# Shaping a minibinder against an Asgard TrmB domain

Target sequence: MSKKSKIIFEAEKIKSEMTLEEIVAVIATGDRNSPEYGLTLMILKSLVTGNRSISKNEMYDMFMRNREHISKASFYRILNRLIDRGMVVFDEERQIYAPSVIFSNSLQKLAIAWESLALWL

Starting binder: GKITLKELKEKLDKLLDVAGPDGGDAFSYIKNQFGDQIDEVLDAAEAEEEEEEEEEEEAEELLSEEDLEAISETLDEMIKELKEEKKRKALLAQ

Folding the sequences together gives this model.
């Protein structure tokens, strides 16, 4: 049981075409019945559909609609993890949350770094 | 007595209630101050609610009474500052 948010990376499970549900299983937890999985999926789905941004108030409303099932601390803990991983960004000037590609850029950098050390570059 | 992990979680939820839509900013600040200790508090508080003794035992090994008091004092200060800020903003809006 994970005490911290972990990315569990099994190379055979990574594919060029993955659903959001499959991505969440990699970046949050493989247990699709867990509250962590459900909350992560809910937040990311809201950001990758529609206008691809939500305000502070809209994020708060999302918590309020679900407050009987989650604590506020748990909700913002997961949001903070997504921000730290670069999948979500908070634009302070516009006061909105939006999807971010910092995560994929960071993975590309990690891949290049490993290839350099593994000696075929 | 000494403050419990459940009481700390309740104070964190209180802070986030006072912060309202700014809850993300408040959580980020606390996480920046205490790092993984915040995760241990939350893990232990959730384990206590589910009666999972292993998670509580691990948190008690990682968090001293001084650590718990520091977190509690910081949460209290943030709650106080946010309430005072809301009072100031309300007066200026008149």
């Amino acid at each position: 049981m994970s005490k911290k948010s972990k990315i569990i990376f099994e190379a055979e499970k990574i594919k060029s075409e993955m659903t959001l549900e499959e991505i969440v299983a990699v970046i949050a937890t493989g247990d699709r019945n867990s509250p962590e999985y459900g909350l992560t999926l809910m937040i990311l789905k809201s950001l990758v559909t529609g206008n691809r941004s939500i305000s502070k108030n809209e994020m708060y409303d999302m918590f309020m609609r679900n407050r009987e099932h989650i604590s506020k601390a748990s909700f913002y803990r997961i949001l903070n993890r997504l921000i730290d991983r670069g999948m979500v960004v908070f634009d302070e000037e516009r006061q909105i949350y939006a999807p971010s590609v910092i995560f994929s850029n960071s993975l590309q950098k990690l891949a290049i770094a490993w290839e350099s050390l593994a000696l075929w570059l | 007595g000494k403050i419990t992990l459940k009481e700390l979680k309740e104070k964190l939820d209180k802070l986030l209630d006072v912060a309202g839509p700014d809850g993300g900013d408040a959580f980020s600040y606390i996480k920046n101050q205490f790092g993984d200790q915040i995760d241990e508090v939350l893990d232990a508080a959730e384990a206590e609610e589910e009666e999972e003794e292993e998670e509580e035992e691990e948190a008690e090994e990682l968090l001293s009474e001084e650590d718990l008091e520091a977190i509690s004092e910081t949460l209290d200060e943030m709650i106080k500052e946010l309430k005072e800020e809301k009072k100031r903003k309300a007066l200026l809006a008149q």

The target was a TrmB N-terminal domain-containing transcription regulator from the Asgard group, and the binder was a 94-residue minibinder. The site centered on the target helix bearing K72, A73, S74, Y76, R77 and N80, with S71 in the loop before it. Target K56, Y60 and F90 formed one flank, and K3 and K4 the other.

All structures and outcomes here came from computation, not from measurements of binding. Swapped residues always belong to the binder, and each mutant was compared with its parent, the best design up to that point.

## Mutant 1

The swaps were D13->L, G23->M and E55->Y. D13 had hydrogen-bonded to the backbone of target A73, G23 had grazed Y76, and E55 had rested against K3.

The modelled interface deteriorated. M23 reached target Y60, F63, K72 and Y76, but L13 merely leaned on K72 and Y55 hardly met K3. The added packing may not have repaid the lost hydrogen bond.

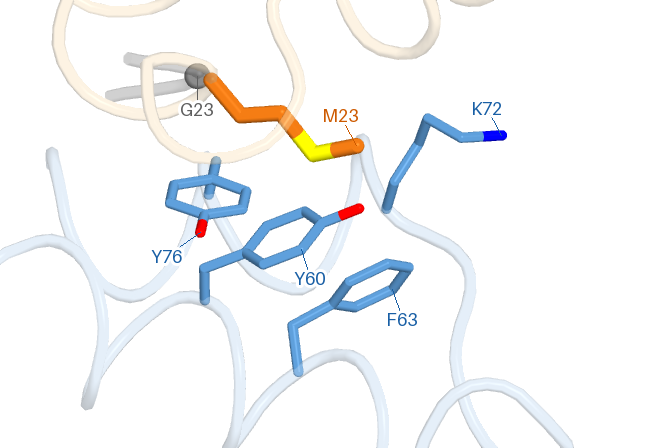
G23->M beside target Y60, F63, K72 and Y76, with the old side chain gray, the new one orange and target residues blue. In every panel, a dashed line is a polar contact in that particular model; a bond that most other predictions lack is treated as absent in the text.

## Mutant 2

D17->Y, S28->Y and L42->Q replaced, respectively, a salt bridge to target K72, a faint contact with N80 and packing against R77.

The combination was predicted to be harmful. The model could not place this binder reliably, so no new contacts explained the result.

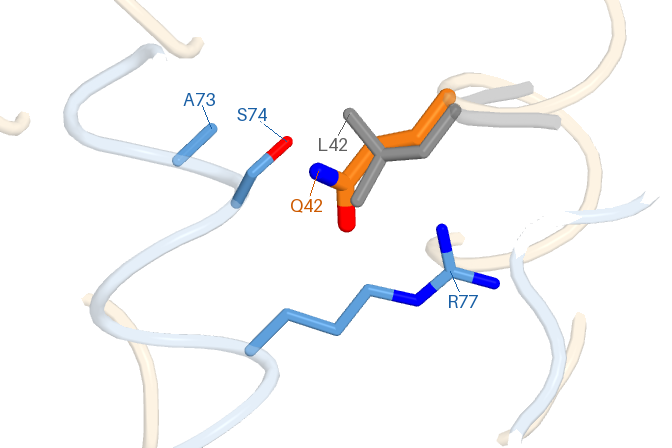
L42->Q near target A73, S74 and R77.

## Mutant 3

This mutant combined D13->I, F27->A and D36->E. D13 had bonded to target A73, F27 had lain against Y76, R77 and N80, and D36 had paired with K4.

The model judged it far less likely to bind and found no dependable arrangement. Removing a ring from the middle of the site was a plausible, unproven cause.

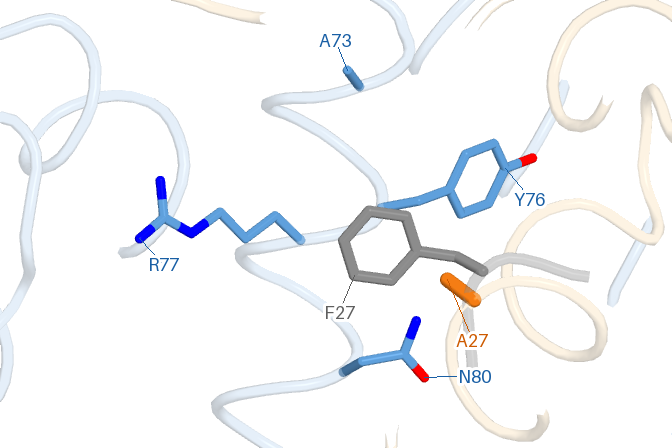
F27->A facing target A73, Y76, R77 and N80.

## Mutant 4

P21->D altered a loop residue touching target K56, N57 and Y60. F27->Y added a hydroxyl to the central ring, and E46->Q neutralized a hydrogen-bond partner of target S74.

Together they were predicted to be harmless but no gain, and the parent stayed. Y27 kept the ring's contacts, while D21 lost target K56 and Q46 had no steady partner. Small effects may have cancelled.

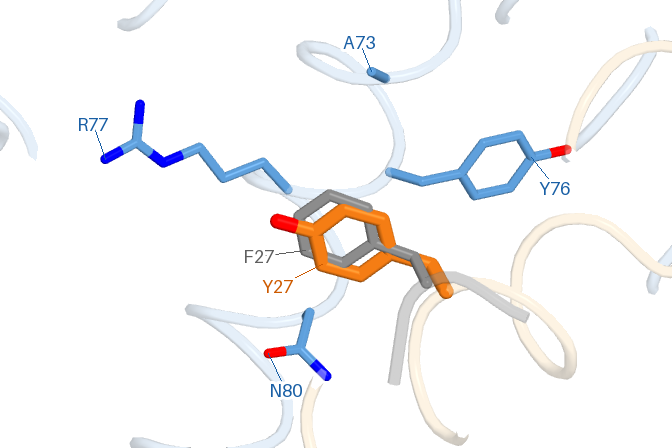
F27->Y with target A73, Y76, R77 and N80.

## Mutant 5

A single swap, D25->E, lengthened an acid that formed a salt bridge with target K56.

The modelled interface improved, making this the new parent. E25 retained the bridge and also met target F90, although binder E58 lost its pairing with K3. The extra methylene probably let one side chain serve both a charged and an aromatic neighbor.

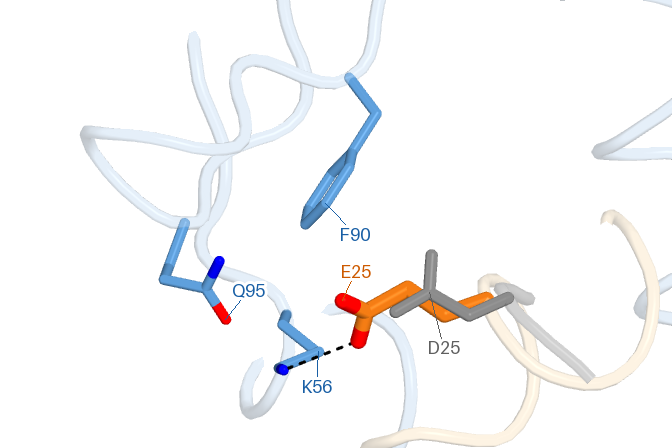
D25->E among target K56, F90 and Q95.

## Mutant 6

Next came G23->S, L42->V and E46->Y. The old residues had brushed target Y76, packed against R77 and hydrogen-bonded to S74, respectively.

The set was computed to be favorable and was carried forward. S23 settled against target Y76, V42 kept R77, and Y46 covered S71 and A73. Alanine's small side chain can leave room for a ring, but the gain could not be assigned to one swap.

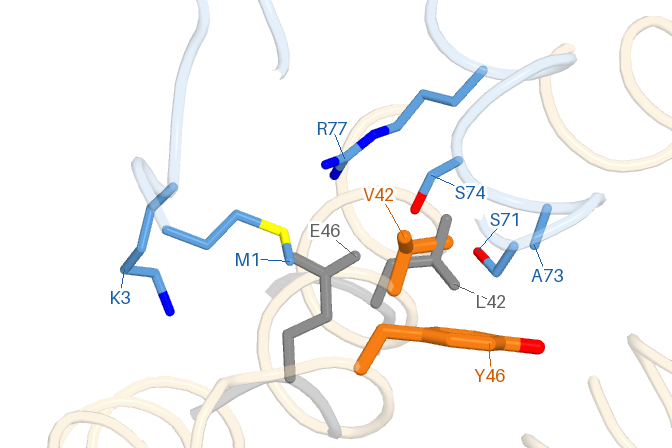
E46->Y and L42->V near target S71, A73, S74 and R77.

## Mutant 7

F27->Y was joined by E40->D and E51->G. F27 had contacted target Y76, R77 and N80, whereas neither glutamate had a lasting partner.

This mutant was more likely to bind, by the model, and became the parent. Y27 held the same neighbors, D40 formed a salt bridge with target K4, and G51 stayed out of contact. Binder V42 also gained A73. The new charge pair may have helped; tyrosine's own contribution remained uncertain.

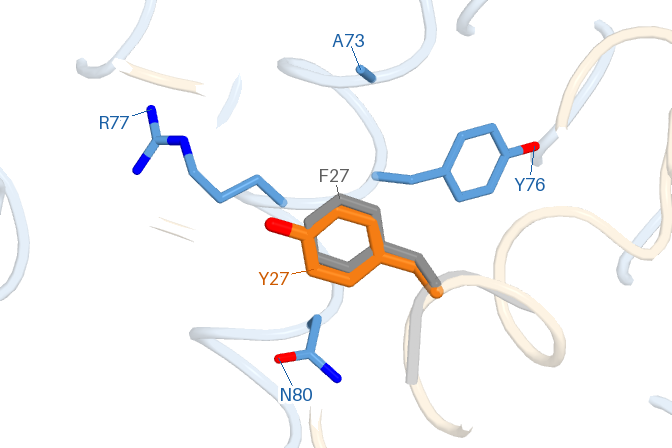
F27->Y alongside target A73, Y76, R77 and N80.

## Mutant 8

E25->P and Y27->R replaced the acid spanning target K56 and F90 and the ring over Y76, R77 and N80.

The pair was predicted to be severely damaging. The binder shifted, with P25 retaining only target F90 and R27 only N80, and hydrogen bonds from binder S28 and K31 to N80 disappeared. Losing both a salt bridge and aromatic packing probably loosened helix 2's hold.

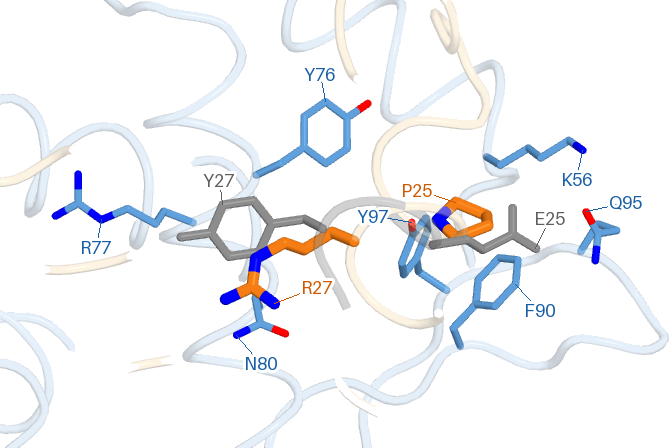
E25->P and Y27->R with target K56, Y76, R77, N80 and F90.

## Mutant 9

The swaps were L16->M, D22->K and E50->D. L16 had contacted target K72 and A73, D22 had paired with K56, and E50 had hydrogen-bonded to S74.

The modelled interface was essentially unchanged, so the parent was retained. M16 preserved leucine's contacts. D50 bonded to target S74 and S71, including the latter's backbone, perhaps offsetting the salt bridge that K22 gave up.

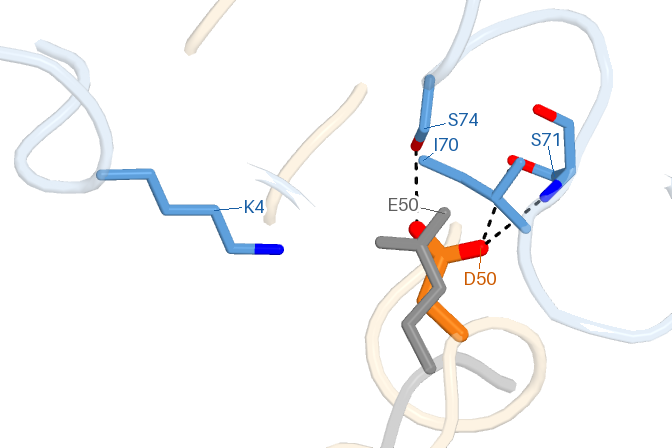
E50->D near target I70, S71 and S74.

## Mutant 10

L12->S shortened a side chain touching target A73, and E52->Q neutralized one that skimmed K3.

The result was computed to be unfavorable. Neither new residue held a target contact. Leucine may also have supported the binder's own helical packing, a role that serine would fill poorly.

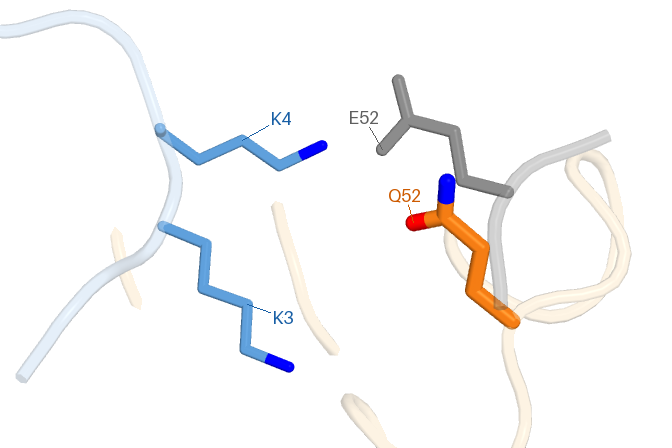
E52->Q near target K3 and K4.

## Mutant 11

D43->M removed a salt bridge to target R77, while E50->D shortened the acid bonded to S74.

These swaps were predicted to be advantageous, and both entered the parent. M43 lay against target K3, K4 and R77, and D50 again engaged S71 and S74. Lysine and arginine have long hydrocarbon stems, which methionine plausibly exploited, though neither swap was tested alone.

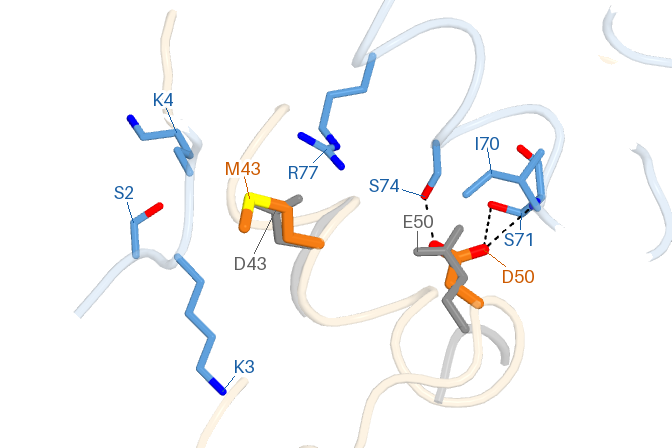
E50->D and D43->M with target K3, K4, S71, S74 and R77.

## Mutant 12

Y27->R alone replaced the ring lying against target Y76, R77 and N80.

The modelled interface deteriorated sharply. R27 touched the same residues, but binder K31 lost its hydrogen bond to N80. A flexible, positive side chain beside target R77 was probably a poor substitute for a flat, neutral ring.

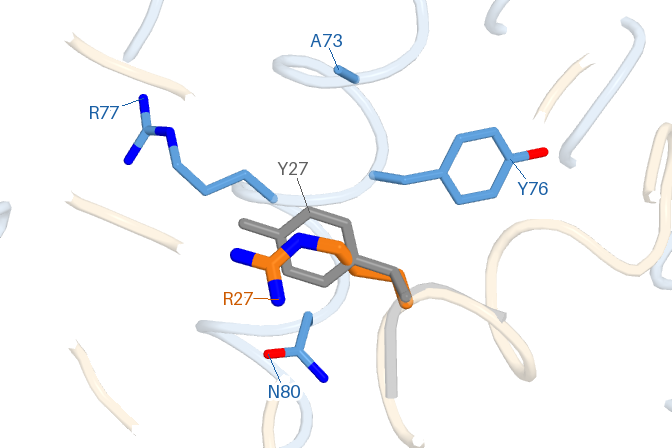
Y27->R facing target A73, Y76, R77 and N80.

## Mutant 13

This mutant carried E25->Q, D39->L and M43->R. E25 had engaged target K56 and F90, D39 had touched R77, and M43 had spanned K3, K4 and R77.

The model rated it much less likely to bind. Q25 traded its salt bridge for a hydrogen bond to target Y97, and L39 still touched R77. R43 paired with target E36 but sat near the like charge of R77. Hydrogen bonds to N80 also vanished. Making the binder more positive probably suited this basic surface badly.

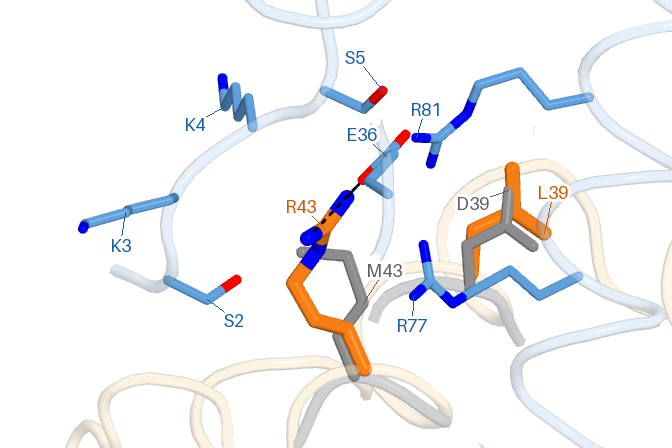
M43->R and D39->L near target K3, K4, E36, R77 and R81.

## Mutant 14

G24->L enlarged a residue that scarcely reached target Y76 and Y97. Y46->D replaced the ring over S71 and A73, and D50->A removed the acid bonded to S71 and S74.

The changes were predicted to be harmful. L24 nestled among target Y76, L79, N80, I83, F90 and Y97, and D46 bonded to S74, but A50 made no stable contact. Losses around S71 may have outweighed the new packing, or leucine may have crowded its neighbors.

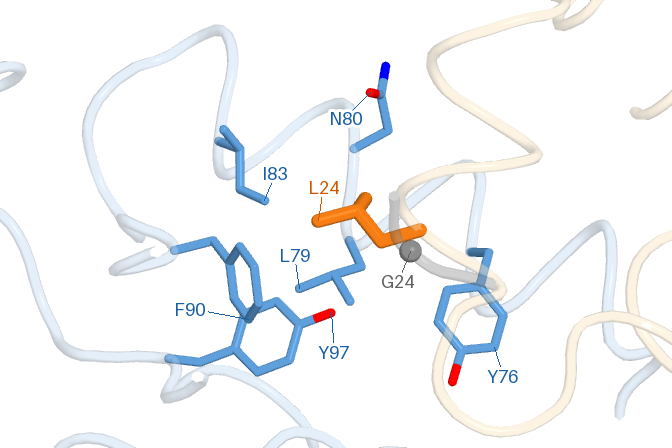
G24->L among target Y76, L79, N80, I83, F90 and Y97.

## Mutant 15

D40->K, M43->D and Y46->E all fell in binder helix 3. D40 had by now only skirted target S2 and K4, M43 had covered K3, K4 and R77, and Y46 had covered S71 and A73.

The set was computed to be unfavorable. D43 and E46 recovered their original polar links to target R77 and S74, while K40 approached the like charge of K4. Reduced packing and repulsion could both have contributed.

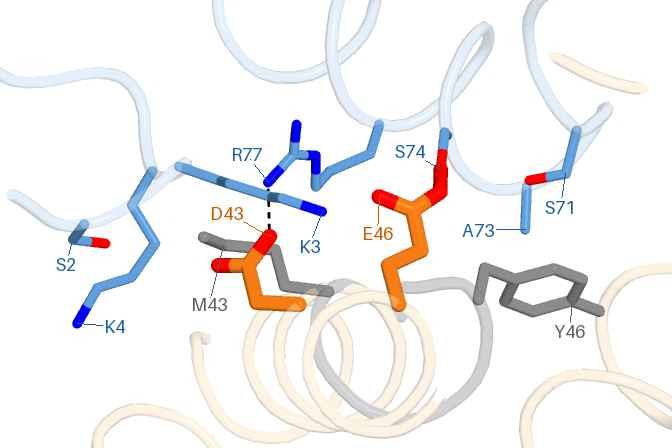
M43->D and Y46->E with target K3, K4, S71, A73, S74 and R77.

## Mutant 16

P21->D, Y27->W and D50->E changed residues contacting, respectively, the target's K56 to Y60 patch, its central helix, and S71 and S74.

The modelled interface deteriorated greatly. W27 additionally reached target A73, but binder S28 and K31 lost their hydrogen bonds to N80. D21 kept only target Y60, and E50 lost the S71 backbone bond. The larger ring may have displaced its neighbors.

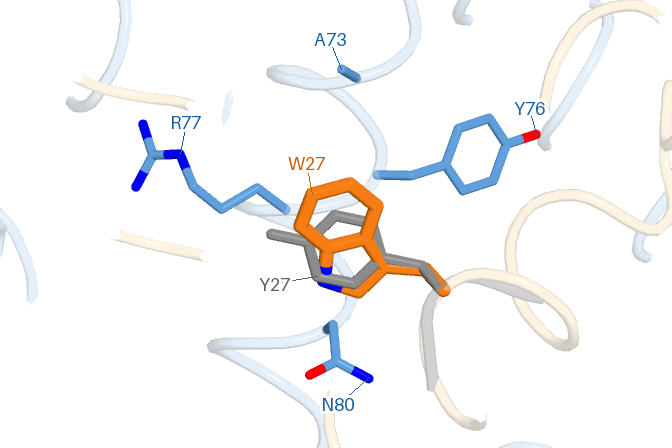
Y27->W beside target A73, Y76, R77 and N80.

## Mutant 17

Y27->W was paired with V42->L. Y27 had rested on target Y76, R77 and N80, and V42 on A73 and R77.

This pair was predicted to be very damaging. W27 again reached target A73 as the N80 hydrogen bonds disappeared, and L42 had no consistent contact. The recurring pattern suggested that tryptophan was too bulky here, although it was never tested alone.

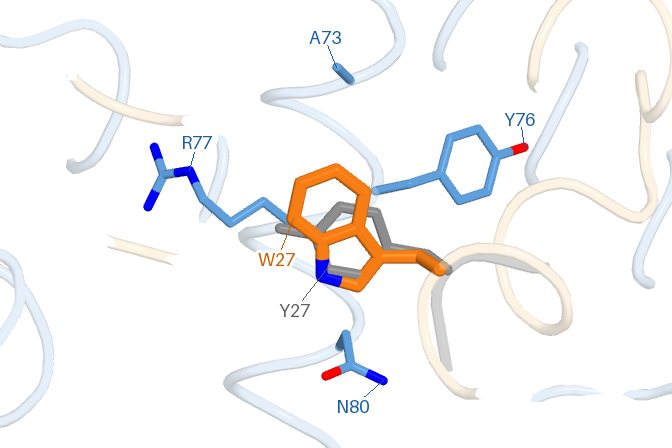
Y27->W against target A73, Y76, R77 and N80.

## What the target wants

The best design was mutant 11, which the model rated far more likely to bind than the start, with a confidently predicted interface. It carried G23->S, D25->E, F27->Y, E40->D, L42->V, D43->M, E46->Y, E50->D and E51->G.

Final binder: GKITLKELKEKLDKLLDVAGPDSGEAYSYIKNQFGDQIDDVVMAAYAEEDGEEEEEEEAEELLSEEDLEAISETLDEMIKELKEEKKRKALLAQ

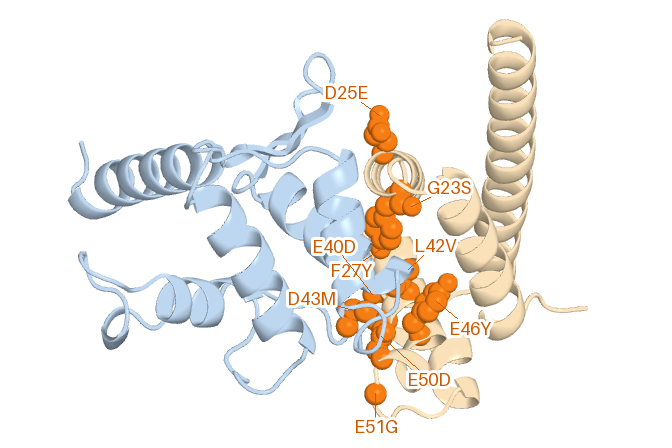
The final complex, with the target pale blue, the binder pale orange and side chains differing from the start as orange spheres.

The predictions favored tyrosine or phenylalanine at binder position 27, against target Y76, R77 and N80, with binder S28 and K31 hydrogen-bonding to N80. They favored glutamate at 25, long enough to reach both target K56 and F90. Binder L16, D17, P21 and D22 maintained the contacts around target K72 and K56.

On evidence from combined swaps, the model also favored serine at binder position 23 and a largely nonpolar face on helix 3: valine at 42, methionine at 43 and tyrosine at 46. Beside these, a short acid at 50 suited target S71 and S74.

The predictions argued most directly against arginine at 27, and less directly against alanine or tryptophan there, loss of the acid at 25, and positive charges near target K4 and R77. Extra contacts were not enough when existing hydrogen bonds were lost.